# Antibody recognition of a MerR-family regulator

The target was a DNA-binding transcriptional regulator of the MerR family from Actinomycetes, or possibly one domain of it. The site lay mostly on helices, with adjoining loops, and mixed acidic and basic side chains with a few hydrophobic ones. The binder was an antibody Fv, made of heavy-chain and light-chain variable domains.

Target sequence: MGEVMQIGEVATRTELSLRSLRHWEEVGLLKPSGRTEGGFRLYTEADVDKILVIRRMKPLGFSIDEMKAVMSDLEVLDDPATDAAGRAASRERLVAVESDAEERRARLARQLEMADEFIGLLSARRT

Starting antibody: VH: QVQLVQSGAEVKKPGASVKVSCKAFGYIFTIYAIHWVRQAPGQGLEWVGWIRPSKGDTNYAQKFQGRVTMTRDTSISTAYMELSRLRSDDTAVYYCARYRQLLGFFDIWGQGTMVTVSS VL: DIQMTQSPSSVSASVGDRVTIACRASESIGYALNWYQQRPGKAPQLLIYAARSLHSGVPSRFSGSGSGTDFTLTINSLQPEDFATYYCQQYRATPFTFGGGTKLEIK

A model of the two together, with the target as the first chain:
């Protein structure tokens, strides 16, 4: 039997709060693979992989709807049943997402530089 | 414990075929693709192809197209790679590896199967 | 196919040294670059994924950098267990391709 997990273990492995994981389910960003007879959510390692992708988009400031669109396109690329036109459309959208993500990353890097400069100013004034 | 366990070493003559098995333990076999990577003695790593256990679809590197067949038996969580019309430059260790598609890496590798092709 | 060129092919170093290994792709692969370590007689093991991300359980003395076509693996303060062969690997497109490897030997 392969491993399935409940939300507590998922939270530990992904370093996310239970509230965040439940919120992502509520907004449709995350869907557990199953439930126990008692109604507890069950996750696979593949679900954890999806959660880890979503977690990486959050610091870049993507909205919920943008993240849902990205996850949908990534799933299209993984599905061999998708026709060539659908696959090409998803790939084109993901190329645009990559460019957008690089711009967002550059903004974060500039913010880090500004933080370093300010800390440096404070250190210099202590002398 | 998540692991991939491969069949034992094989010695073959040129022109023969070999079939290597890769049994998965500790995870749901059908959720990740199994890739095959080989390494000739003293050489680097070479990608052979993949199989998706859930659907059975495959993708092979061009140089192996027509000689390699990848299959699986989901009832025993086992993937197979068969290489036909063997020649001496097919001598290599053949690895199976689990691919985390969304994360983009091989996280679990089999121990490797040495295939020696000699006359 | 995307060609991966690794340099140097080998390096001799002492425990405590810092070593940098380079990997170049024949076309842009963005951040789709992994680093693997292989000890003699063993399967490769993942060190770094997505060019810069440490795999779970990998010591922090390992780091990756770069994007596009030029990437580096840096090992700070070499330990005896770090003497192995290192491979970069692109996963932008099939066929996935590996660098030729860099053998790190005790000086």
């Amino acid at each position: 039997m392969g491993e399935v997990m409940q939300i507590g273990e998922v939270a530990t492995r992904t370093e996310l709060s239970l509230r965040s994981l439940r919120h992502w389910e509520e907004v449709g960003l995350l869907k557990p693979s199953g439930r126990t007879e008692g109604g507890f959510r069950l996750y696979t390692e593949a679900d954890v992989d999806k959660i880890l992708v979503i977690r990486r988009m959050k610091p870049l400031g993507f909205s919920i709807d943008e993240m849902k669109a990205v996850m949908s396109d990534l799933e299209v690329l993984d599905d061999p049943a998708t026709d060539a036109a659908g696959r090409a459309a998803s790939r084109e959208r993901l190329v645009a997402v990559e460019s957008d993500a690089e711009e967002r990353r550059a903004r974060l890097a500039r913010q880090l530089e500004m933080a370093d400069e300010f800390i440096g100013l404070l250190s210099a004034r202590r002398t | 414990q998540v692991q991939l366990v491969q069949s034992g070493a094989e010695v073959k003559k040129p022109g023969a075929s070999v079939k290597v098995s890769c049994k998965a333990f500790g995870y749901i076999f059908t959720i990740y693709a199994i890739h095959w990577v080989r390494q000739a003695p003293g050489q680097g790593l070479e990608w052979v192809g993949w199989i998706r256990p859930s659907k059975g679809d495959t993708n092979y590197a061009q140089k192996f197209q027509g000689r390699v067949t990848m299959t699986r038996d989901t009832s025993i969580s086992t993937a197979y790679m068969e290489l036909s019309r063997l020649r001496s430059d097919d001598t290599a260790v053949y690895y199976c590896a689990r691919y985390r598609q969304l994360l983009g890496f091989f996280d679990i590798w089999g121990q490797g199967t040495m295939v020696t092709v000699s006359s | 196919d995307i060609q991966m060129t690794q340099s140097p092919s080998s390096v001799s170093a002492s425990v405590g040294d810092r070593v940098t290994i380079a990997c170049r792709a024949s076309e842009s692969i963005g951040y789709a670059l992994n680093w693997y370590q292989q000890r003699p007689g063993k399967a490769p093991q993942l060190l770094i994924y997505a060019a810069r991300s440490l795999h779970s359980g990998v010591p922090s003395r390992f780091s990756g950098s770069g994007s596009g076509t030029d990437f580096t693996l840096t090992i700070n303060s070499l330990q005896p267990e770090d003497f192995a062969t290192y491979y970069c690997q692109q996963y932008r497109a099939t066929p996935f391709t590996f660098g030729g490897g860099t053998k790190l030997e005790i000086k």

The structures and effects on binding described here are a prediction model's estimates, presumably reasonable but never measured. Residues are numbered sequentially along each chain, not by an antibody convention. Each round compared one mutation with the reference, the best design up to that point, which was initially the starting antibody.

## Round 1: heavy-chain Ile28Val

Heavy-chain Ile28Val came out far behind in the prediction. In the reference, this isoleucine in the first heavy-chain binding loop, CDR-H1, only grazed target Glu3, Val4 and Thr44. Valine kept the branched, hydrophobic character with one carbon fewer, yet the variant could not be placed reliably on the target. Such faint contacts did not explain so large a loss. Isoleucine was retained.

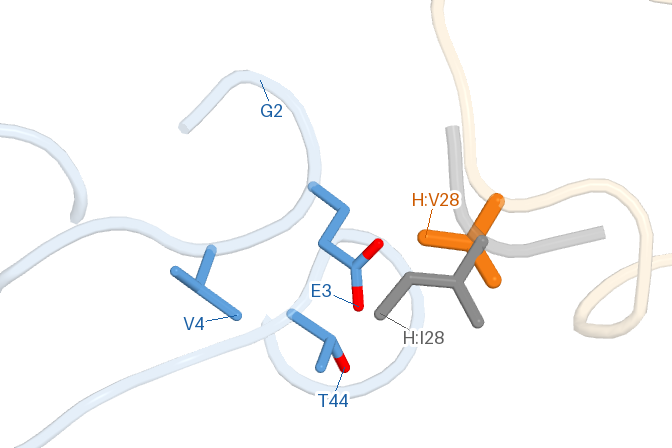
Heavy-chain Ile28Val, with the old side chain in gray, the new one in orange and target Gly2, Glu3, Val4 and Thr44 in blue. Each close-up shows one of several predicted models, with close polar atoms joined by dashes; the text goes by what most predictions agree on, which may be fewer bonds.

## Round 2: heavy-chain Tyr32Asp

Heavy-chain Tyr32Asp was predicted to be severely damaging. The CDR-H1 tyrosine had rested against target Glu45, Ala46 and Asp49, forming hydrogen bonds to Asp49 and to the backbone of the other two. The variant had no dependable binding geometry. Aspartate probably could not replace the ring's packing surface or its hydrogen-bond donor, and it brought negative charge toward two target carboxylates. The reference kept its tyrosine.

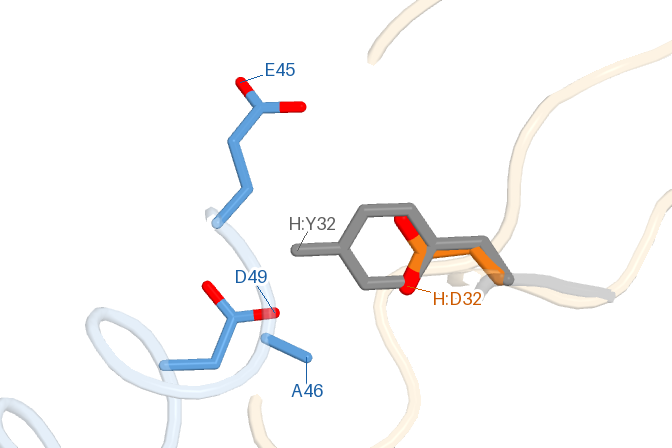
Heavy-chain Tyr32Asp, overlaid on the reference pose, with target Glu45, Ala46 and Asp49.

## Round 3: heavy-chain Ile31Val

With heavy-chain Ile31Val, predicted affinity was lower. The isoleucine, also in CDR-H1, had leaned on target Ala46. A shorter hydrocarbon may have fitted that spot less well, but the variant's position was too uncertain to confirm this, and the mutation was set aside.

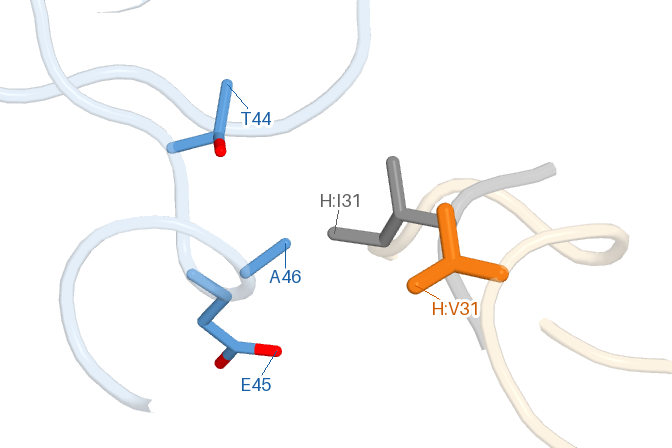
Heavy-chain Ile31Val beside target Thr44, Glu45 and Ala46.

## Round 4: heavy-chain Gly26Lys

Heavy-chain Gly26Lys made the antibody less likely to bind, by the model. The glycine sat at the beginning of CDR-H1, in marginal contact with target Gly2 and Glu3, and no trustworthy arrangement emerged for the lysine variant. Glycine can adopt backbone angles that strain other residues, so adding a side chain may have disturbed the loop. The reference was unchanged.

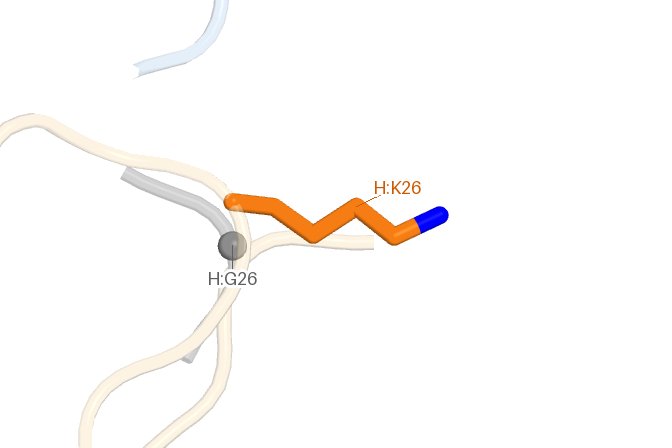
Heavy-chain Gly26Lys, with no target residue near enough to be drawn.

## Round 5: light-chain Arg92Ser

Predicted affinity fell sharply with light-chain Arg92Ser. This CDR-L3 arginine had formed a salt bridge with Glu98 on a target helix. Serine is short and neutral and cannot form such an ion pair, which plausibly explained why the model found no settled placement for the variant. Arginine stayed.

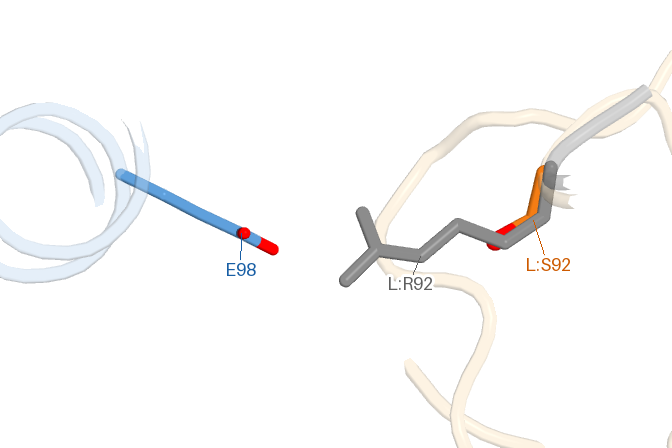
Light-chain Arg92Ser shown with target Glu98.

## Round 6: heavy-chain Tyr27Asn

The heavy-chain Tyr27Asn variant finished far behind the reference in the prediction. The tyrosine had only brushed target Glu3 and Glu45, and the variant's contacts could not be assigned with confidence. Direct contact thus accounted for little of the result. An aromatic ring here often supports the fold of CDR-H1, a role that a small polar amide may have failed to fill. The mutation was dropped.

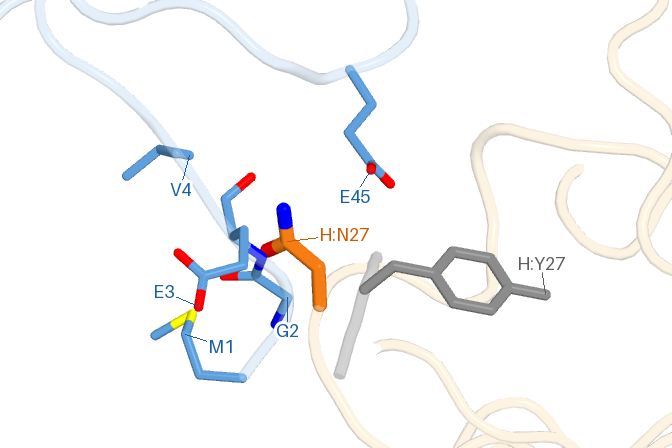
Heavy-chain Tyr27Asn, overlaid on the reference pose, with target Met1, Gly2, Glu3, Val4 and Glu45.

## Round 7: heavy-chain Arg100Gln

By the model, heavy-chain Arg100Gln left the antibody much less likely to bind. The CDR-H3 arginine had made a salt bridge with target Asp49 while lying near the positive charge of target Arg13. Neutral glutamine would remove both the attraction and the repulsion. Although the variant gave no reliable complex to inspect, the outcome suggested that the salt bridge outweighed the nearby like charge. Arginine was kept.

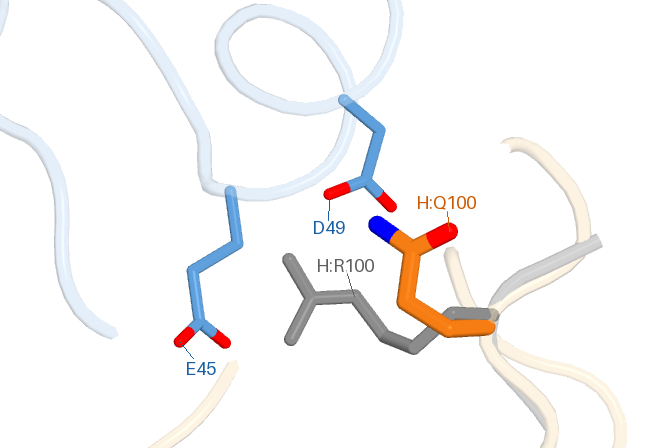
Heavy-chain Arg100Gln, overlaid on the reference pose, with target Glu45 and Asp49.

## Round 8: heavy-chain Gly26Glu

Heavy-chain Gly26Glu was strongly damaging in the prediction. The glycine's slight contact with target Gly2 and Glu3 gave way to an ill-defined complex. Repulsion from Glu3 could have contributed, but positively charged lysine had also lost ground, so the loss of glycine was the simpler explanation. Glutamate was not carried forward.

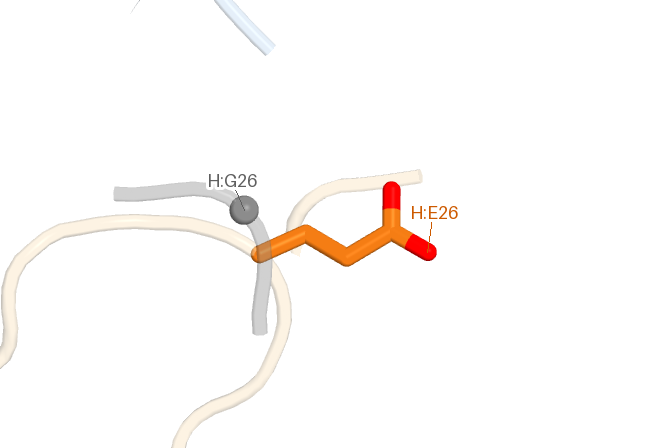
Heavy-chain Gly26Glu, with no target residue within drawing range.

## Round 9: light-chain Gly30Ile

Light-chain Gly30Ile gave a much lower predicted affinity. This CDR-L1 glycine had no persistent contact with the target, and the variant's orientation was uncertain, so contacts offered no explanation. A bulky, beta-branched residue may have restricted the loop or crowded its neighbours. The reference again stood.

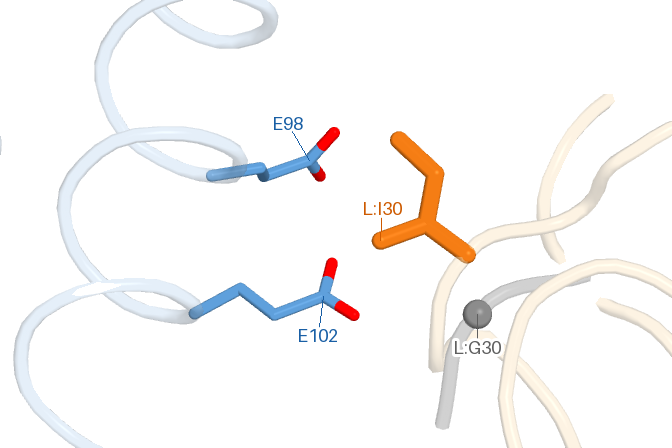
Light-chain Gly30Ile shown with target Glu98 and Glu102.

## Round 10: heavy-chain Gly26Asn

The prediction put heavy-chain Gly26Asn far behind. Where glycine had skimmed target Gly2 and Glu3, asparagine yielded no credible placement. Positive, negative and neutral replacements had now all fared worse, which pointed to a need for glycine's small size or backbone freedom. Glycine remained.

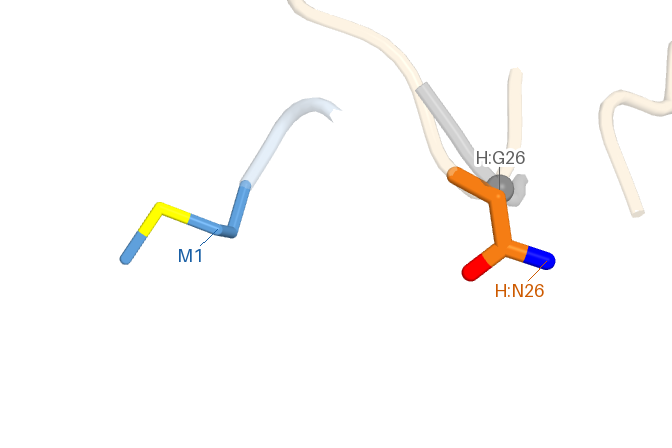
Heavy-chain Gly26Asn shown with target Met1.

## Round 11: heavy-chain Ile31Asp

Heavy-chain Ile31Asp came out far ahead in the prediction and became the reference. Aspartate lay against target Ala46, as isoleucine had. Elsewhere, heavy-chain Ile28 now packed against target Thr44, while heavy-chain Asp57 lost its contact with target Pro80.

No new salt bridge or hydrogen bond appeared, so the contacts did not fully explain the gain. A small polar side chain may have let CDR-H1 settle more favorably. Since valine had fallen behind at this position, shortening alone was unlikely to be the cause.

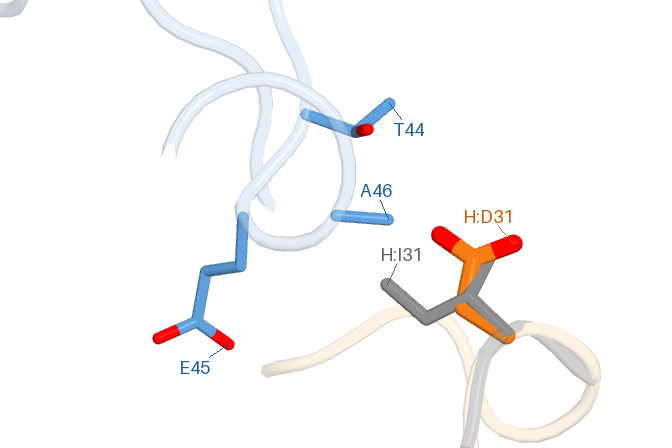
Heavy-chain Ile31Asp beside target Thr44, Glu45 and Ala46.

## Round 12: light-chain Arg52Trp

Light-chain Arg52Trp lowered predicted affinity relative to the new reference. The CDR-L2 arginine had been close to the like charge of target Arg105. Tryptophan removed that apparent repulsion and made only glancing contact with Arg105, while light-chain Tyr31 gained packing and a hydrogen bond with the same target residue. These seemingly helpful changes did not explain the loss, though a large ring with little to cover may have suited the position poorly. Arginine was retained.

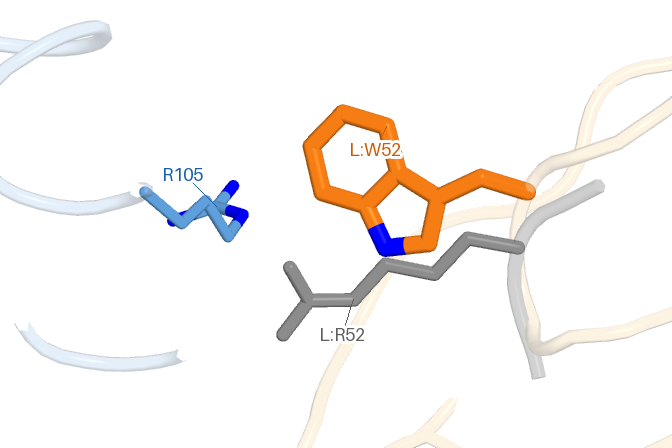
Light-chain Arg52Trp shown with target Arg105.

## Round 13: heavy-chain Thr30Ser

Heavy-chain Thr30Ser was predicted to be tolerated, leaving the design about level with the reference. Neither residue held a steady contact with the target from this CDR-H1 position. Serine preserved the hydroxyl, and the missing methyl group apparently mattered little. With no clear gain, threonine stayed.

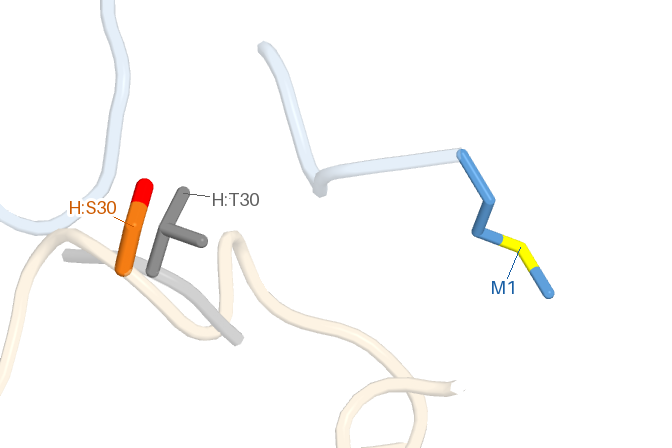
Heavy-chain Thr30Ser shown with target Met1.

## Round 14: heavy-chain Leu102Tyr

Heavy-chain Leu102Tyr was predicted to be advantageous and was carried forward. In the reference, this CDR-H3 leucine had touched target Asp49, Lys50 and Leu74. Tyrosine kept the contacts with Lys50 and Leu74, gave up Asp49, and reached target Val53 and Asp78, forming a hydrogen bond to the latter.

The ring probably suited the nonpolar surface, while its hydroxyl served the acidic residue alongside. The predicted gain came even though heavy-chain Arg52 now lay near the like charge of target Arg87.

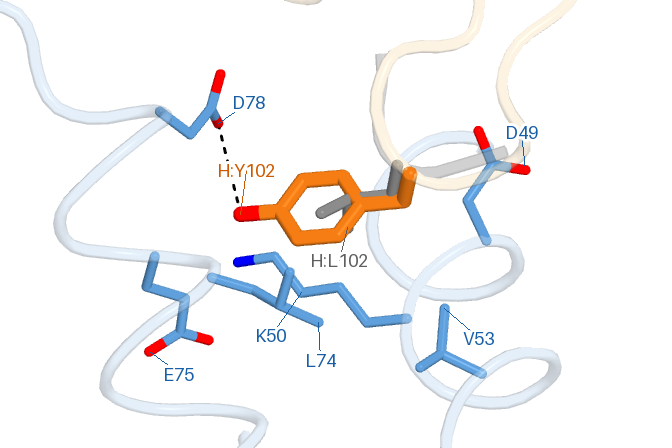
Heavy-chain Leu102Tyr among target Asp49, Lys50, Val53, Leu74, Glu75 and Asp78.

## Heavy-chain Ile31Asp + Leu102Tyr

The best design in the series carried heavy-chain Ile31Asp + Leu102Tyr. It stood far ahead of the starting antibody in the prediction, and its interface was modelled with moderate confidence.

Final antibody: VH: QVQLVQSGAEVKKPGASVKVSCKAFGYIFTDYAIHWVRQAPGQGLEWVGWIRPSKGDTNYAQKFQGRVTMTRDTSISTAYMELSRLRSDDTAVYYCARYRQYLGFFDIWGQGTMVTVSS VL: DIQMTQSPSSVSASVGDRVTIACRASESIGYALNWYQQRPGKAPQLLIYAARSLHSGVPSRFSGSGSGTDFTLTINSLQPEDFATYYCQQYRATPFTFGGGTKLEIK

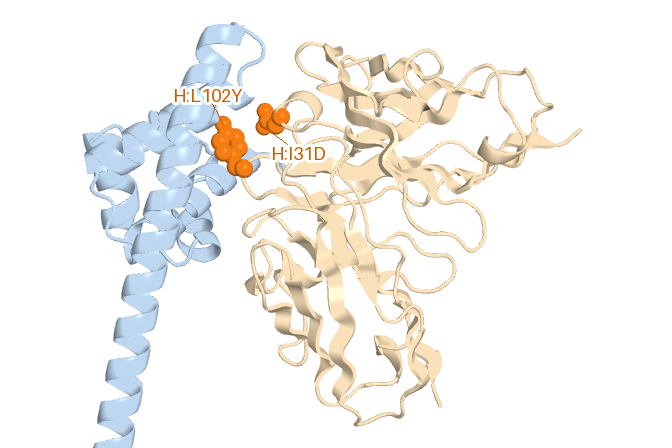
The whole complex, with the target in pale blue, the antibody in pale orange and the side chains of heavy-chain Ile31Asp + Leu102Tyr as orange spheres.

## What this target wants from a binder

The predictions favored arginines opposite several of the target's helical carboxylates: heavy-chain Arg100 at Asp49, light-chain Arg92 at Glu98 and, though it was never varied, heavy-chain Arg98 at Glu45. They also favored tyrosine where packing and hydrogen bonding could be combined, with heavy-chain Tyr32 at target Glu45, Ala46 and Asp49, and heavy-chain Tyr102 at target Lys50, Val53, Leu74 and Asp78. Against target Ala46, heavy-chain position 31 did best with aspartate.

Other modelled contacts went untested. Heavy-chain Arg52, Lys55 and Gln101 engaged the region of target Asp78 and Pro80, and heavy-chain Leu103 covered target Asp49 and Leu52. Light-chain Tyr31 and Tyr49 formed hydrogen bonds to target Arg105 and Arg56, respectively.

The predictions argued against removing the tested salt bridges, putting aspartate at heavy-chain position 32 or valine at 31, and replacing light-chain Arg52 with tryptophan. They also favored preserving heavy-chain Gly26, Tyr27 and Ile28 and light-chain Gly30, which made little or no contact with the target but may have shaped the loops that did.